Biochemist: The target is a VbhA family antitoxin from Burkholderiaceae, with this sequence: MAKKLNSTERQRELRERFRQADAISRLEGYEPDDFEEAQKERLIVGEITAEEFIAIMAAYAREGALGRMR

The starting binder is a nanobody, numbered sequentially along its chain: QVQLVETGGGLVQTGGSLRLSCKASGRTSRISWMGWFRQAPGKERDFVAKISKLGSIITYADSVKGRFTISRDNASNMVYLLMNNLKPEDTAVYYCAAAFRPFGLDDIEKEFAYWGQGTQVTVSS

A model of the two together, with the target as the first chain:
Amino acid sequence: MAKKLNSTERQRELRERFRQADAISRLEGYEPDDFEEAQKERLIVGEITAEEFIAIMAAYAREGALGRMR
Amino acid sequence: QVQLVETGGGLVQTGGSLRLSCKASGRTSRISWMGWFRQAPGKERDFVAKISKLGSIITYADSVKGRFTISRDNASNMVYLLMNNLKPEDTAVYYCAAAFRPFGLDDIEKEFAYWGQGTQVTVSS
């Protein structure tokens, strides 16, 4: 971790946003995997930007490894 | 990779209707959310509508609520935008877009990773 970019308050906000978004996605059978959880943590602490996070998840989905649908 | 192709644009009179279609092809099994955006001449691209994979969650921009309907057919990998009661303000290039899912980030447009080339809709007085 090269530096801390997000405040404690911003980190709490991002965790809540992810919790709500995940709850919605779970209603449609999507379950985040360990890779996604790790990338969320990188965004939350500020290691990557939202744009980088979306790009990482898009590339991961191309490999067919993104989350499980129940 | 995912390819999105829009069809159904054209010229229509005020009060008229159009249905836009978007065909998704490629590795679509990981696409969960699809949406429509539009860009009028000289303006920023604006959100129009989005729909979840199972269709259980649909969101519209305030400017189109009650007039536009988004739907999808997962068997054919299609998403549609039925536009009724069209107004000159609806004139724009309409883009189909796709995302794995919204993650609850601030900028809705940035959550969409794949984009079509756009189809022109012109609403005449």

Where do they meet?

Structural biologist: On a mostly helical surface. The binder's CDR2 hydrogen-bonds to target Glu28, while CDR3 covers a hydrophobic patch around target Phe18, Phe53, Ile54 and Met57 and pairs with nearby charges. Every structure and outcome here is computed, and none is measured.

Biochemist: Begin with I57S in CDR2, where the isoleucine rests against target Ile24. Summarise the predicted consequence for binding.

Structural biologist: Unaltered binding in the model, so the starting design remains the incumbent, our best so far. Serine only grazes target Ile24 and Glu28, while binder Gly55 gains a backbone hydrogen bond to Glu28. The isoleucine seems dispensable.

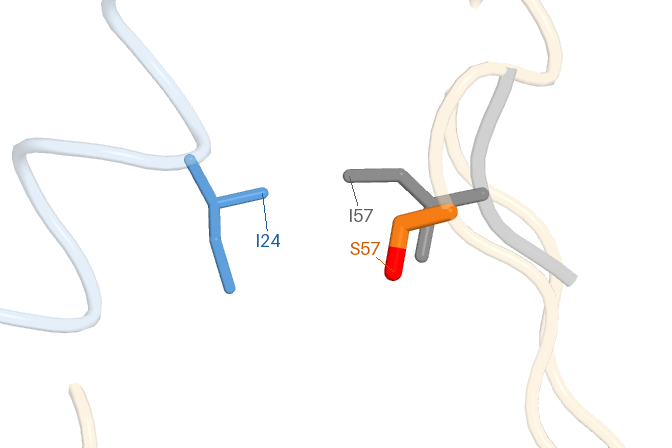
I57S beside target Ile24, with the old side chain gray, the new one orange and target residues blue. Throughout, dashed lines are the polar contacts of just the one model drawn; the discussion ignores those that don't recur across predictions.

Biochemist: In CDR3, Gly104's backbone bonds to target Arg17, and Lys110 pairs with target Glu51. Is binding predicted to be better with G104F+K110L?

Structural biologist: No, about the same, so neither is kept. Phe104 retains the bond and covers target Gln20, Ala21 and Ile24. Leu110 touches target Ala50 and Glu51 but forfeits the salt bridge, and other CDR3 contacts loosen. Gains and losses may cancel.

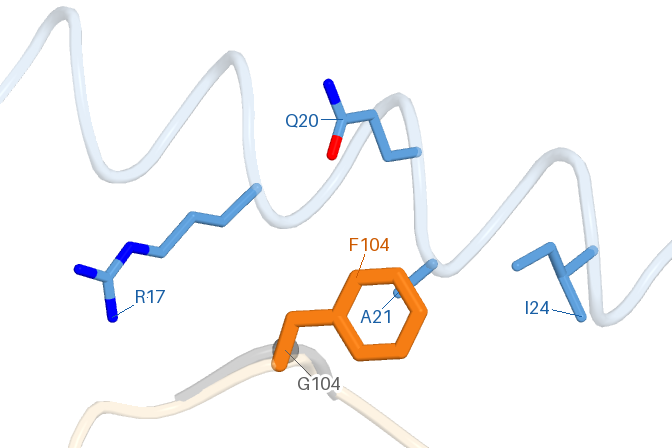
G104F with target Arg17, Gln20, Ala21 and Ile24.

Biochemist: Binder Arg101 forms salt bridges with target Asp22 and Glu36, and its neighbour Phe103 sits in the hydrophobic patch. I only have budget for predicted improvements. Does R101N+F103L qualify?

Structural biologist: It doesn't; predicted binding goes down, and the complex can't be placed reliably. Losing both a charge and an aromatic ring could explain that, but I can't divide the blame.

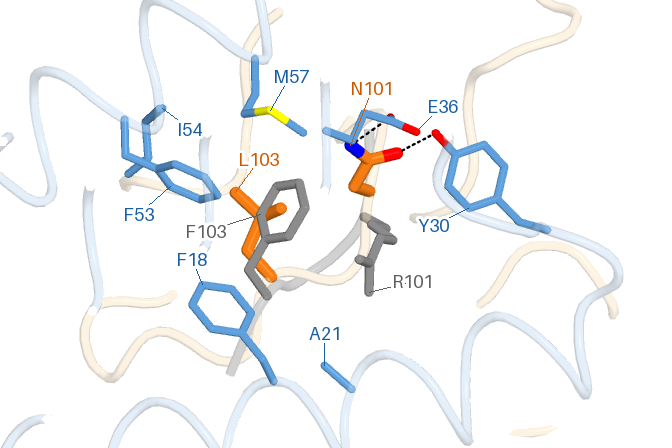
R101N+F103L amid target Phe18, Tyr30, Glu36 and Phe53.

Biochemist: Phe100 in CDR3 leans on target Met57 and Ala61. What would you anticipate from F100L?

Structural biologist: Essentially no change in predicted binding, and the incumbent stays. Leucine holds Met57 but loses Ala61, and a few other CDR3 contacts lapse. A smaller hydrophobic residue apparently suffices.

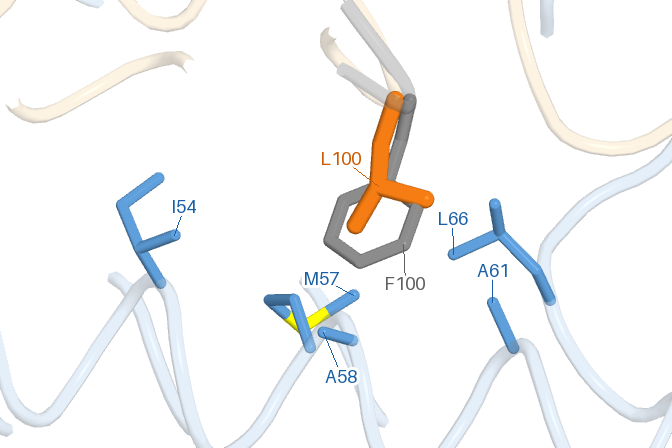
F100L near target Met57 and Ala61.

Biochemist: Next is F103E, replacing the ring that touches target Phe18, Glu36, Phe53, Ile54 and Met57. Summarise the modelled effect.

Structural biologist: Reduced binding is predicted, with no dependable model of the complex. A carboxylate probably suits neither those hydrophobic neighbours nor the like charge of Glu36.

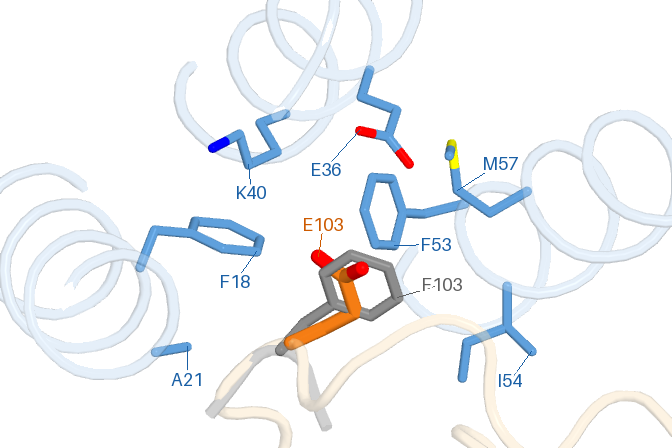
F103E among target Phe18, Glu36, Phe53, Ile54 and Met57.

Biochemist: Tyr114, at the end of CDR3, just brushes target Ala58 and Arg62. Does the prediction show better binding with Y114L?

Structural biologist: Yes, better, and it becomes the incumbent. Leucine merely skims Arg62. Elsewhere, binder Trp33 meets target Ile24 and binder Arg101 nestles against target Asp22, while binder Arg30 leaves target Ala61. The benefit may be indirect, through how the loops settle.

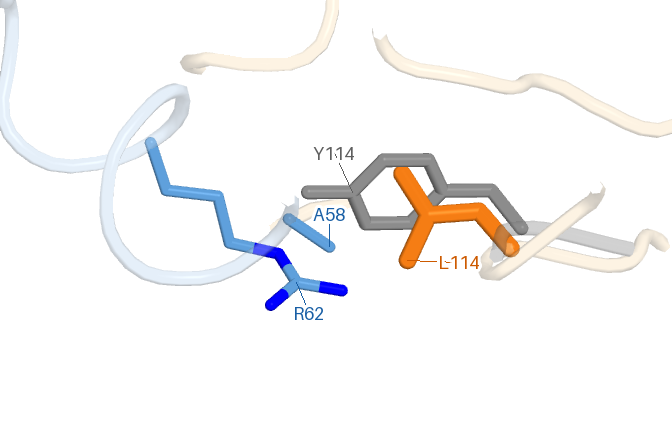
Y114L near target Ala58 and Arg62.

Biochemist: Besides its salt bridges, binder Arg101 hydrogen-bonds to target Ser25 and the Ala21 backbone. Does R101K qualify for my budget?

Structural biologist: It doesn't; computed binding goes down. Lysine keeps both salt bridges but loses those hydrogen bonds, and binder Trp33 leaves target Ile24. Charge alone seems insufficient, perhaps because arginine's broad guanidinium group can reach more partners.

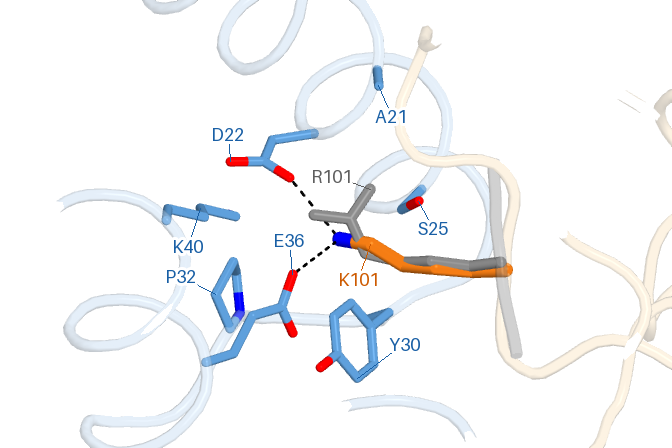
R101K with target Ala21, Asp22, Ser25 and Glu36.

Biochemist: In CDR2, Lys53 and Leu54 both bond to target Glu28 through their backbones, and the leucine also lies against it. What would you expect from K53A+L54R?

Structural biologist: A predicted improvement, so both edits carry forward. The backbone bonds survive, Arg54 adds a hydrogen bond to Glu28's own backbone, and binder Ser52 now rests on Glu28 too. A firmer grip on that glutamate is plausible, though neither edit is isolated.

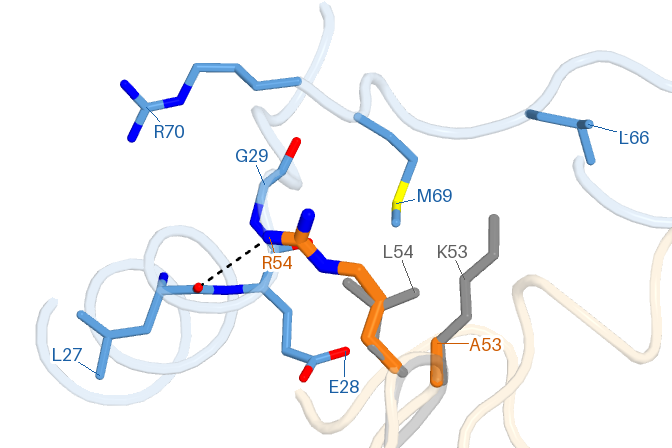
K53A+L54R around target Leu27, Glu28 and Gly29.

Biochemist: Now R54K+I57S+F100V+F103M. The old residues contact, respectively, target Glu28, Ile24, the Tyr30, Met57 and Ala61 surface, and the hydrophobic patch. Summarise the prediction.

Structural biologist: Greatly reduced binding is expected, with no trustworthy placement. I57S was tolerated earlier, so I suspect the others, especially the loss of two aromatic rings, but this step can't separate them.

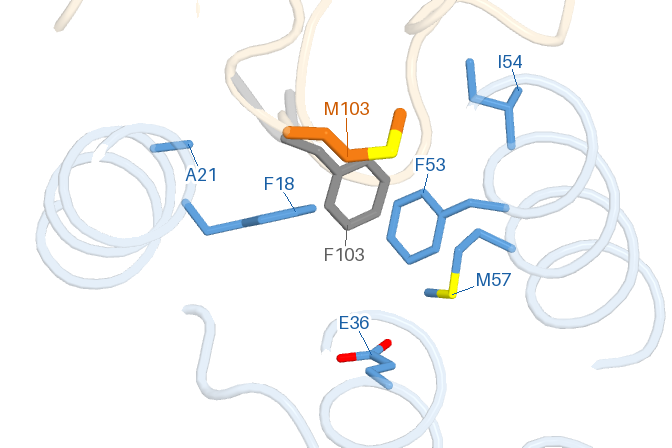
F103M facing target Phe18, Phe53, Ile54 and Met57.

Biochemist: Binder Ile57 touches target Ile24, Gly104 bonds to target Arg17, and Phe103 and Leu105 share the hydrophobic patch. Is modelled binding better with I57G+F103W+G104A+L105R?

Structural biologist: No, far worse, and the binder finds no convincing position. Tryptophan may crowd the patch, and arginine may bury a charge there. With four edits, those remain guesses.

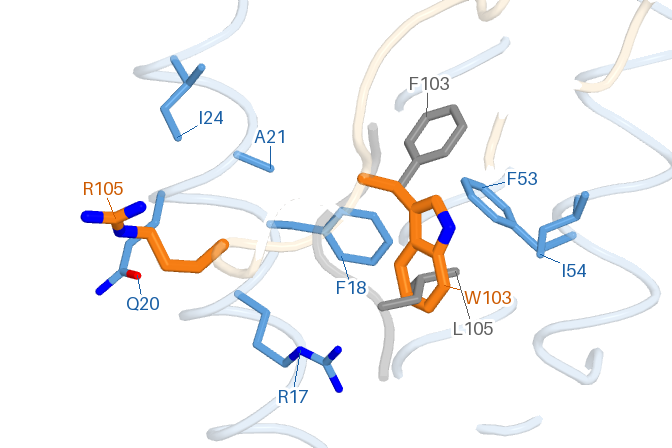
F103W and L105R near target Arg17, Phe18, Phe53 and Ile54.

Biochemist: Ser52 in CDR2 hydrogen-bonds to target Glu28. Does S52M qualify as a predicted improvement?

Structural biologist: It doesn't; predicted binding drops sharply, and the docking becomes uncertain. Methionine lacks the hydroxyl, and its bulk probably disturbs the loop's close fit around the glutamate.

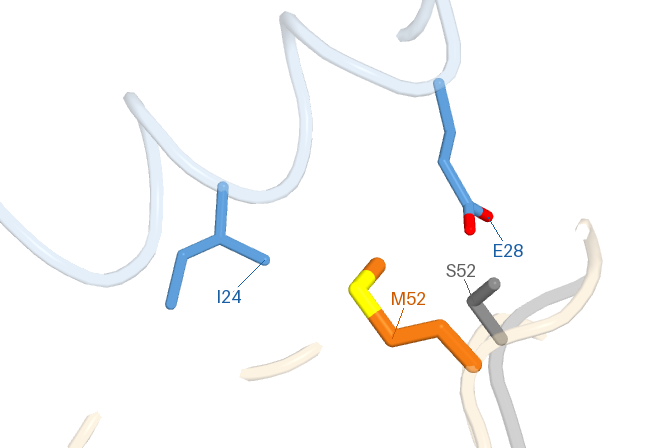
S52M beside target Ile24 and Glu28.

Biochemist: Binder Ala53 makes a backbone bond to target Glu28, and Phe103 still occupies the patch. What would you anticipate from A53R+F103Y?

Structural biologist: A decline in predicted binding. Arg53 adds a bond to Glu28's backbone. Tyr103 hydrogen-bonds to target Glu36 but gives up target Ile54 and Met57, and binder Asp106 loses its salt bridge to target Arg17. The hydroxyl may draw the ring away from its hydrophobic partners, though the edits are confounded.

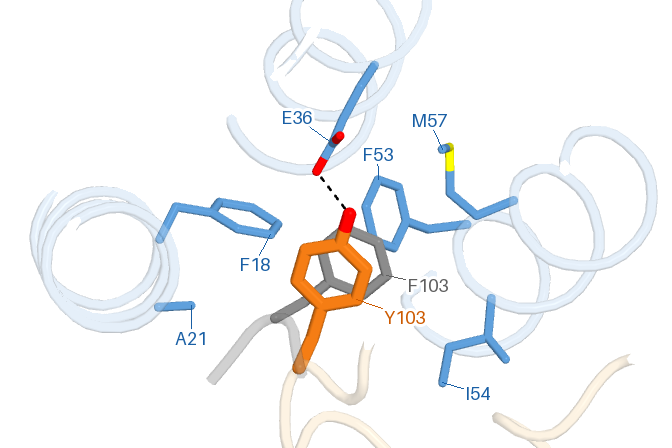
F103Y with target Phe18, Glu36, Phe53, Ile54 and Met57.

Biochemist: Ile31 in CDR1 has no lasting target contact, while Ser52 bonds to target Glu28. Summarise the computed effect of I31T+S52M.

Structural biologist: Greatly reduced binding is predicted. Thr31 makes no lasting contact either. Met52 lies against target Ile24 and Glu28 without the hydrogen bond, and binder Arg101 and Phe103 each lose some packing. Given its result alone, S52M is the likely cause.

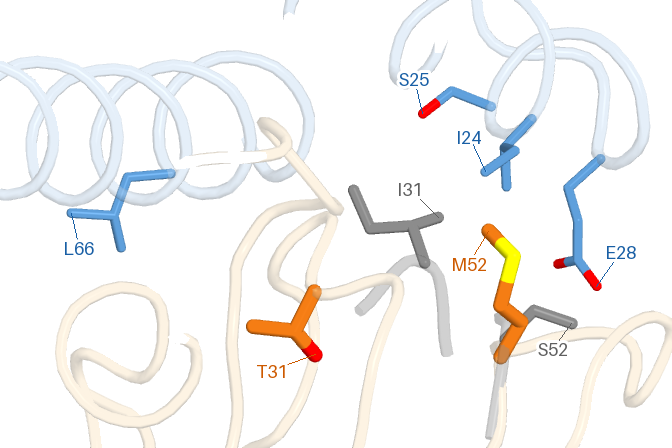
I31T+S52M near target Ile24, Ser25, Glu28 and Leu66.

Biochemist: Binder Arg54 grips target Glu28, and Gly104 bonds to target Arg17. Is predicted binding better with R54L+G104F?

Structural biologist: No, far worse. Leu54 loses the extra bond to Glu28's backbone. Phe104 covers target Gln20, Ala21 and Ile24, but this time without the Arg17 bond, and binder Arg101 and Phe103 loosen. Phe104 was tolerated before, so the lost arginine or the combination may be responsible.

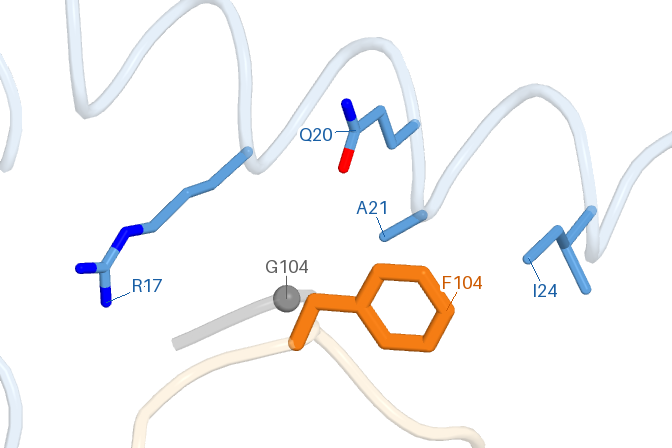
G104F against target Arg17, Gln20, Ala21 and Ile24.

Biochemist: Binder Phe100 currently touches target Tyr30, Met57 and Ala61. Does F100Y earn a place in my budget?

Structural biologist: It doesn't; modelled binding goes down. Yet tyrosine keeps those neighbours, hydrogen-bonds to Tyr30 and reaches target Leu66. The contacts don't explain the decline.

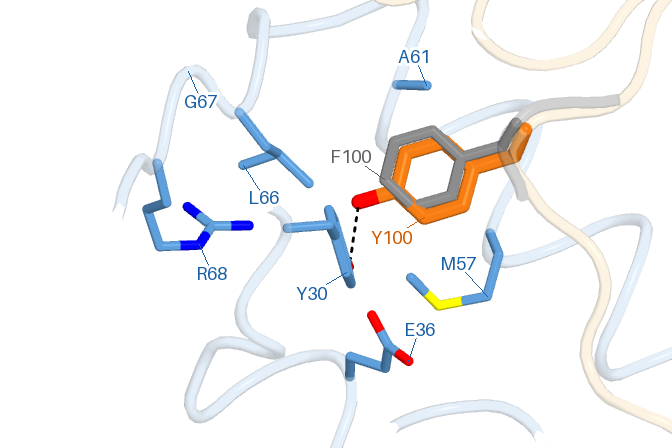
F100Y among target Tyr30, Met57, Ala61 and Leu66.

Biochemist: Consider S29F+A53R+G104F+D106Q. Ser29 in CDR1 has no steady contact, and binder Ala53 and Gly104 make backbone bonds to target Glu28 and Arg17. Binder Asp106 pairs with target Arg10 and Arg17 but lies near target Glu13. What would you expect?

Structural biologist: An improvement in predicted binding, and all four enter the incumbent. The binder shifts on the target. Arg53 bonds to target Ser25 and meets target Tyr30 and Met69, while binder Arg54 reaches the backbone of target Arg70. Phe104 covers target Gln20, Ala21 and Ile24 and keeps the Arg17 bond. Gln106 gives up the salt bridges along with the nearby like charge, and Phe29 has no steady partner. The broader contact may outweigh the losses, but no single edit can take credit.

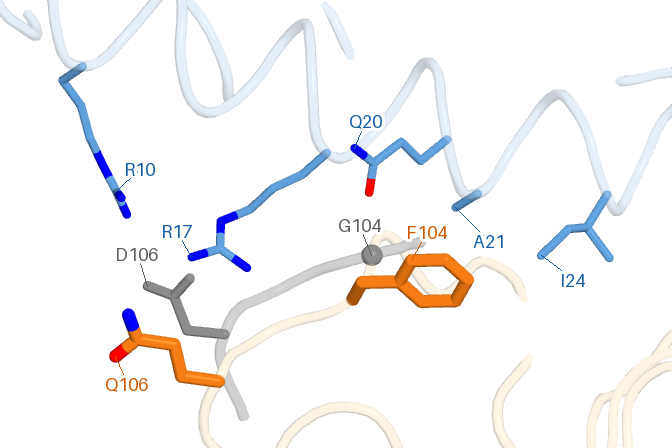
G104F and D106Q with target Arg10, Arg17, Gln20, Ala21 and Ile24.

Biochemist: After that shift, binder Phe100 rests on target Ala58, Ala61 and Leu66. Summarise the predicted consequence of F100Y here.

Structural biologist: Unaltered binding in the model, so phenylalanine stays. Tyrosine touches the same residues, and its hydroxyl seems to add nothing. The same edit can evidently fare differently once its surroundings move.

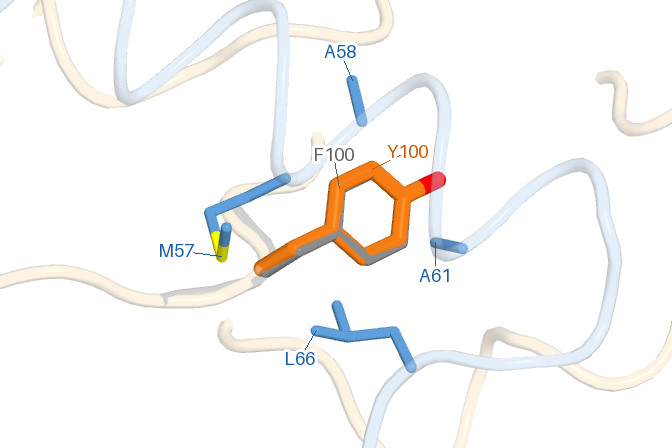
F100Y beside target Met57, Ala58, Ala61 and Leu66.

Biochemist: Binder Ile57 still leans on target Ile24. Is binding predicted to be better with I57K?

Structural biologist: Yes, better, and the edit is kept. Lysine also lies against Ile24, presumably through its hydrocarbon stem. Its charge might suit the region around target Glu28, but no new salt bridge appears, so the contacts leave the gain unexplained.

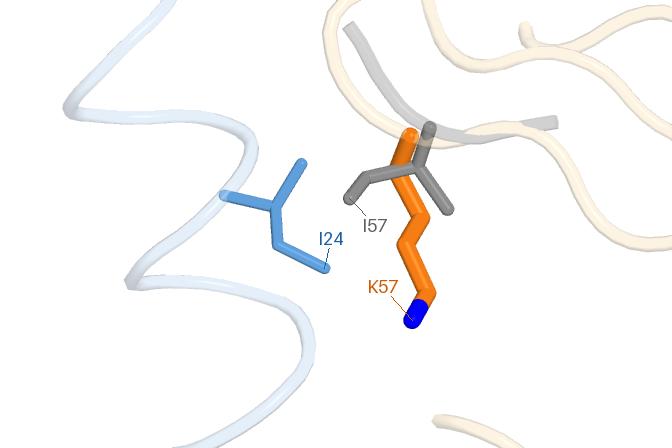
I57K beside target Ile24.

Biochemist: Which design comes out best overall?

Structural biologist: That one, carrying S29F+K53R+L54R+G104F+D106Q+I57K+Y114L. Its modelled interface is confident, and it is predicted to bind far better than the start: QVQLVETGGGLVQTGGSLRLSCKASGRTFRISWMGWFRQAPGKERDFVAKISRRGSKITYADSVKGRFTISRDNASNMVYLLMNNLKPEDTAVYYCAAAFRPFFLQDIEKEFALWGQGTQVTVSS

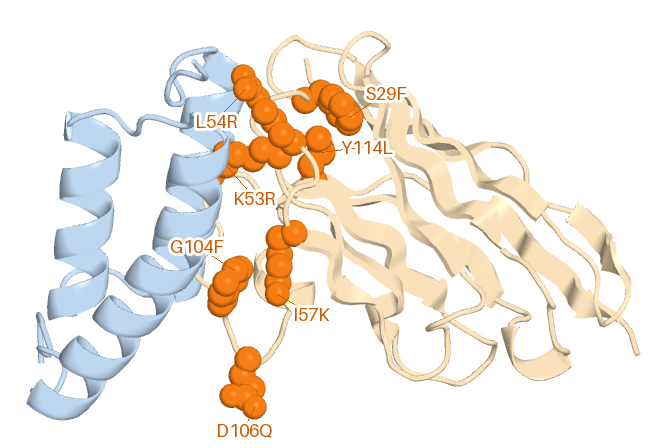
The final complex, with the target pale blue, the binder pale orange and side chains that differ from the start as orange spheres.

Biochemist: So what does this target want from a binder?

Structural biologist: The predictions favor a CDR2 wrapped around target Glu28, using backbone hydrogen bonds and the small hydroxyl side chains of Ser52 and Ser56. Arginines at binder positions 53 and 54 extend that grip toward target Ser25, Met69 and Arg70, and lysine at 57 is preferred beside target Ile24.

In CDR3, they favor Arg101 facing target Asp22, Glu36 and Glu37, and Phe103 against target Leu14, Phe18, Leu43 and Phe53. Every variant replacing either fared worse, although Phe103 was changed alone only to glutamate. Binder position 100 suits a hydrophobic side chain, and leucine beats tyrosine at 114. Phe104 can cover target Gln20, Ala21 and Ile24, but it featured in an improvement only alongside other edits.

The predictions argue against methionine at binder position 52, lysine at 101 and a negative charge at 103, and against assuming that extra contacts alone will improve predicted binding.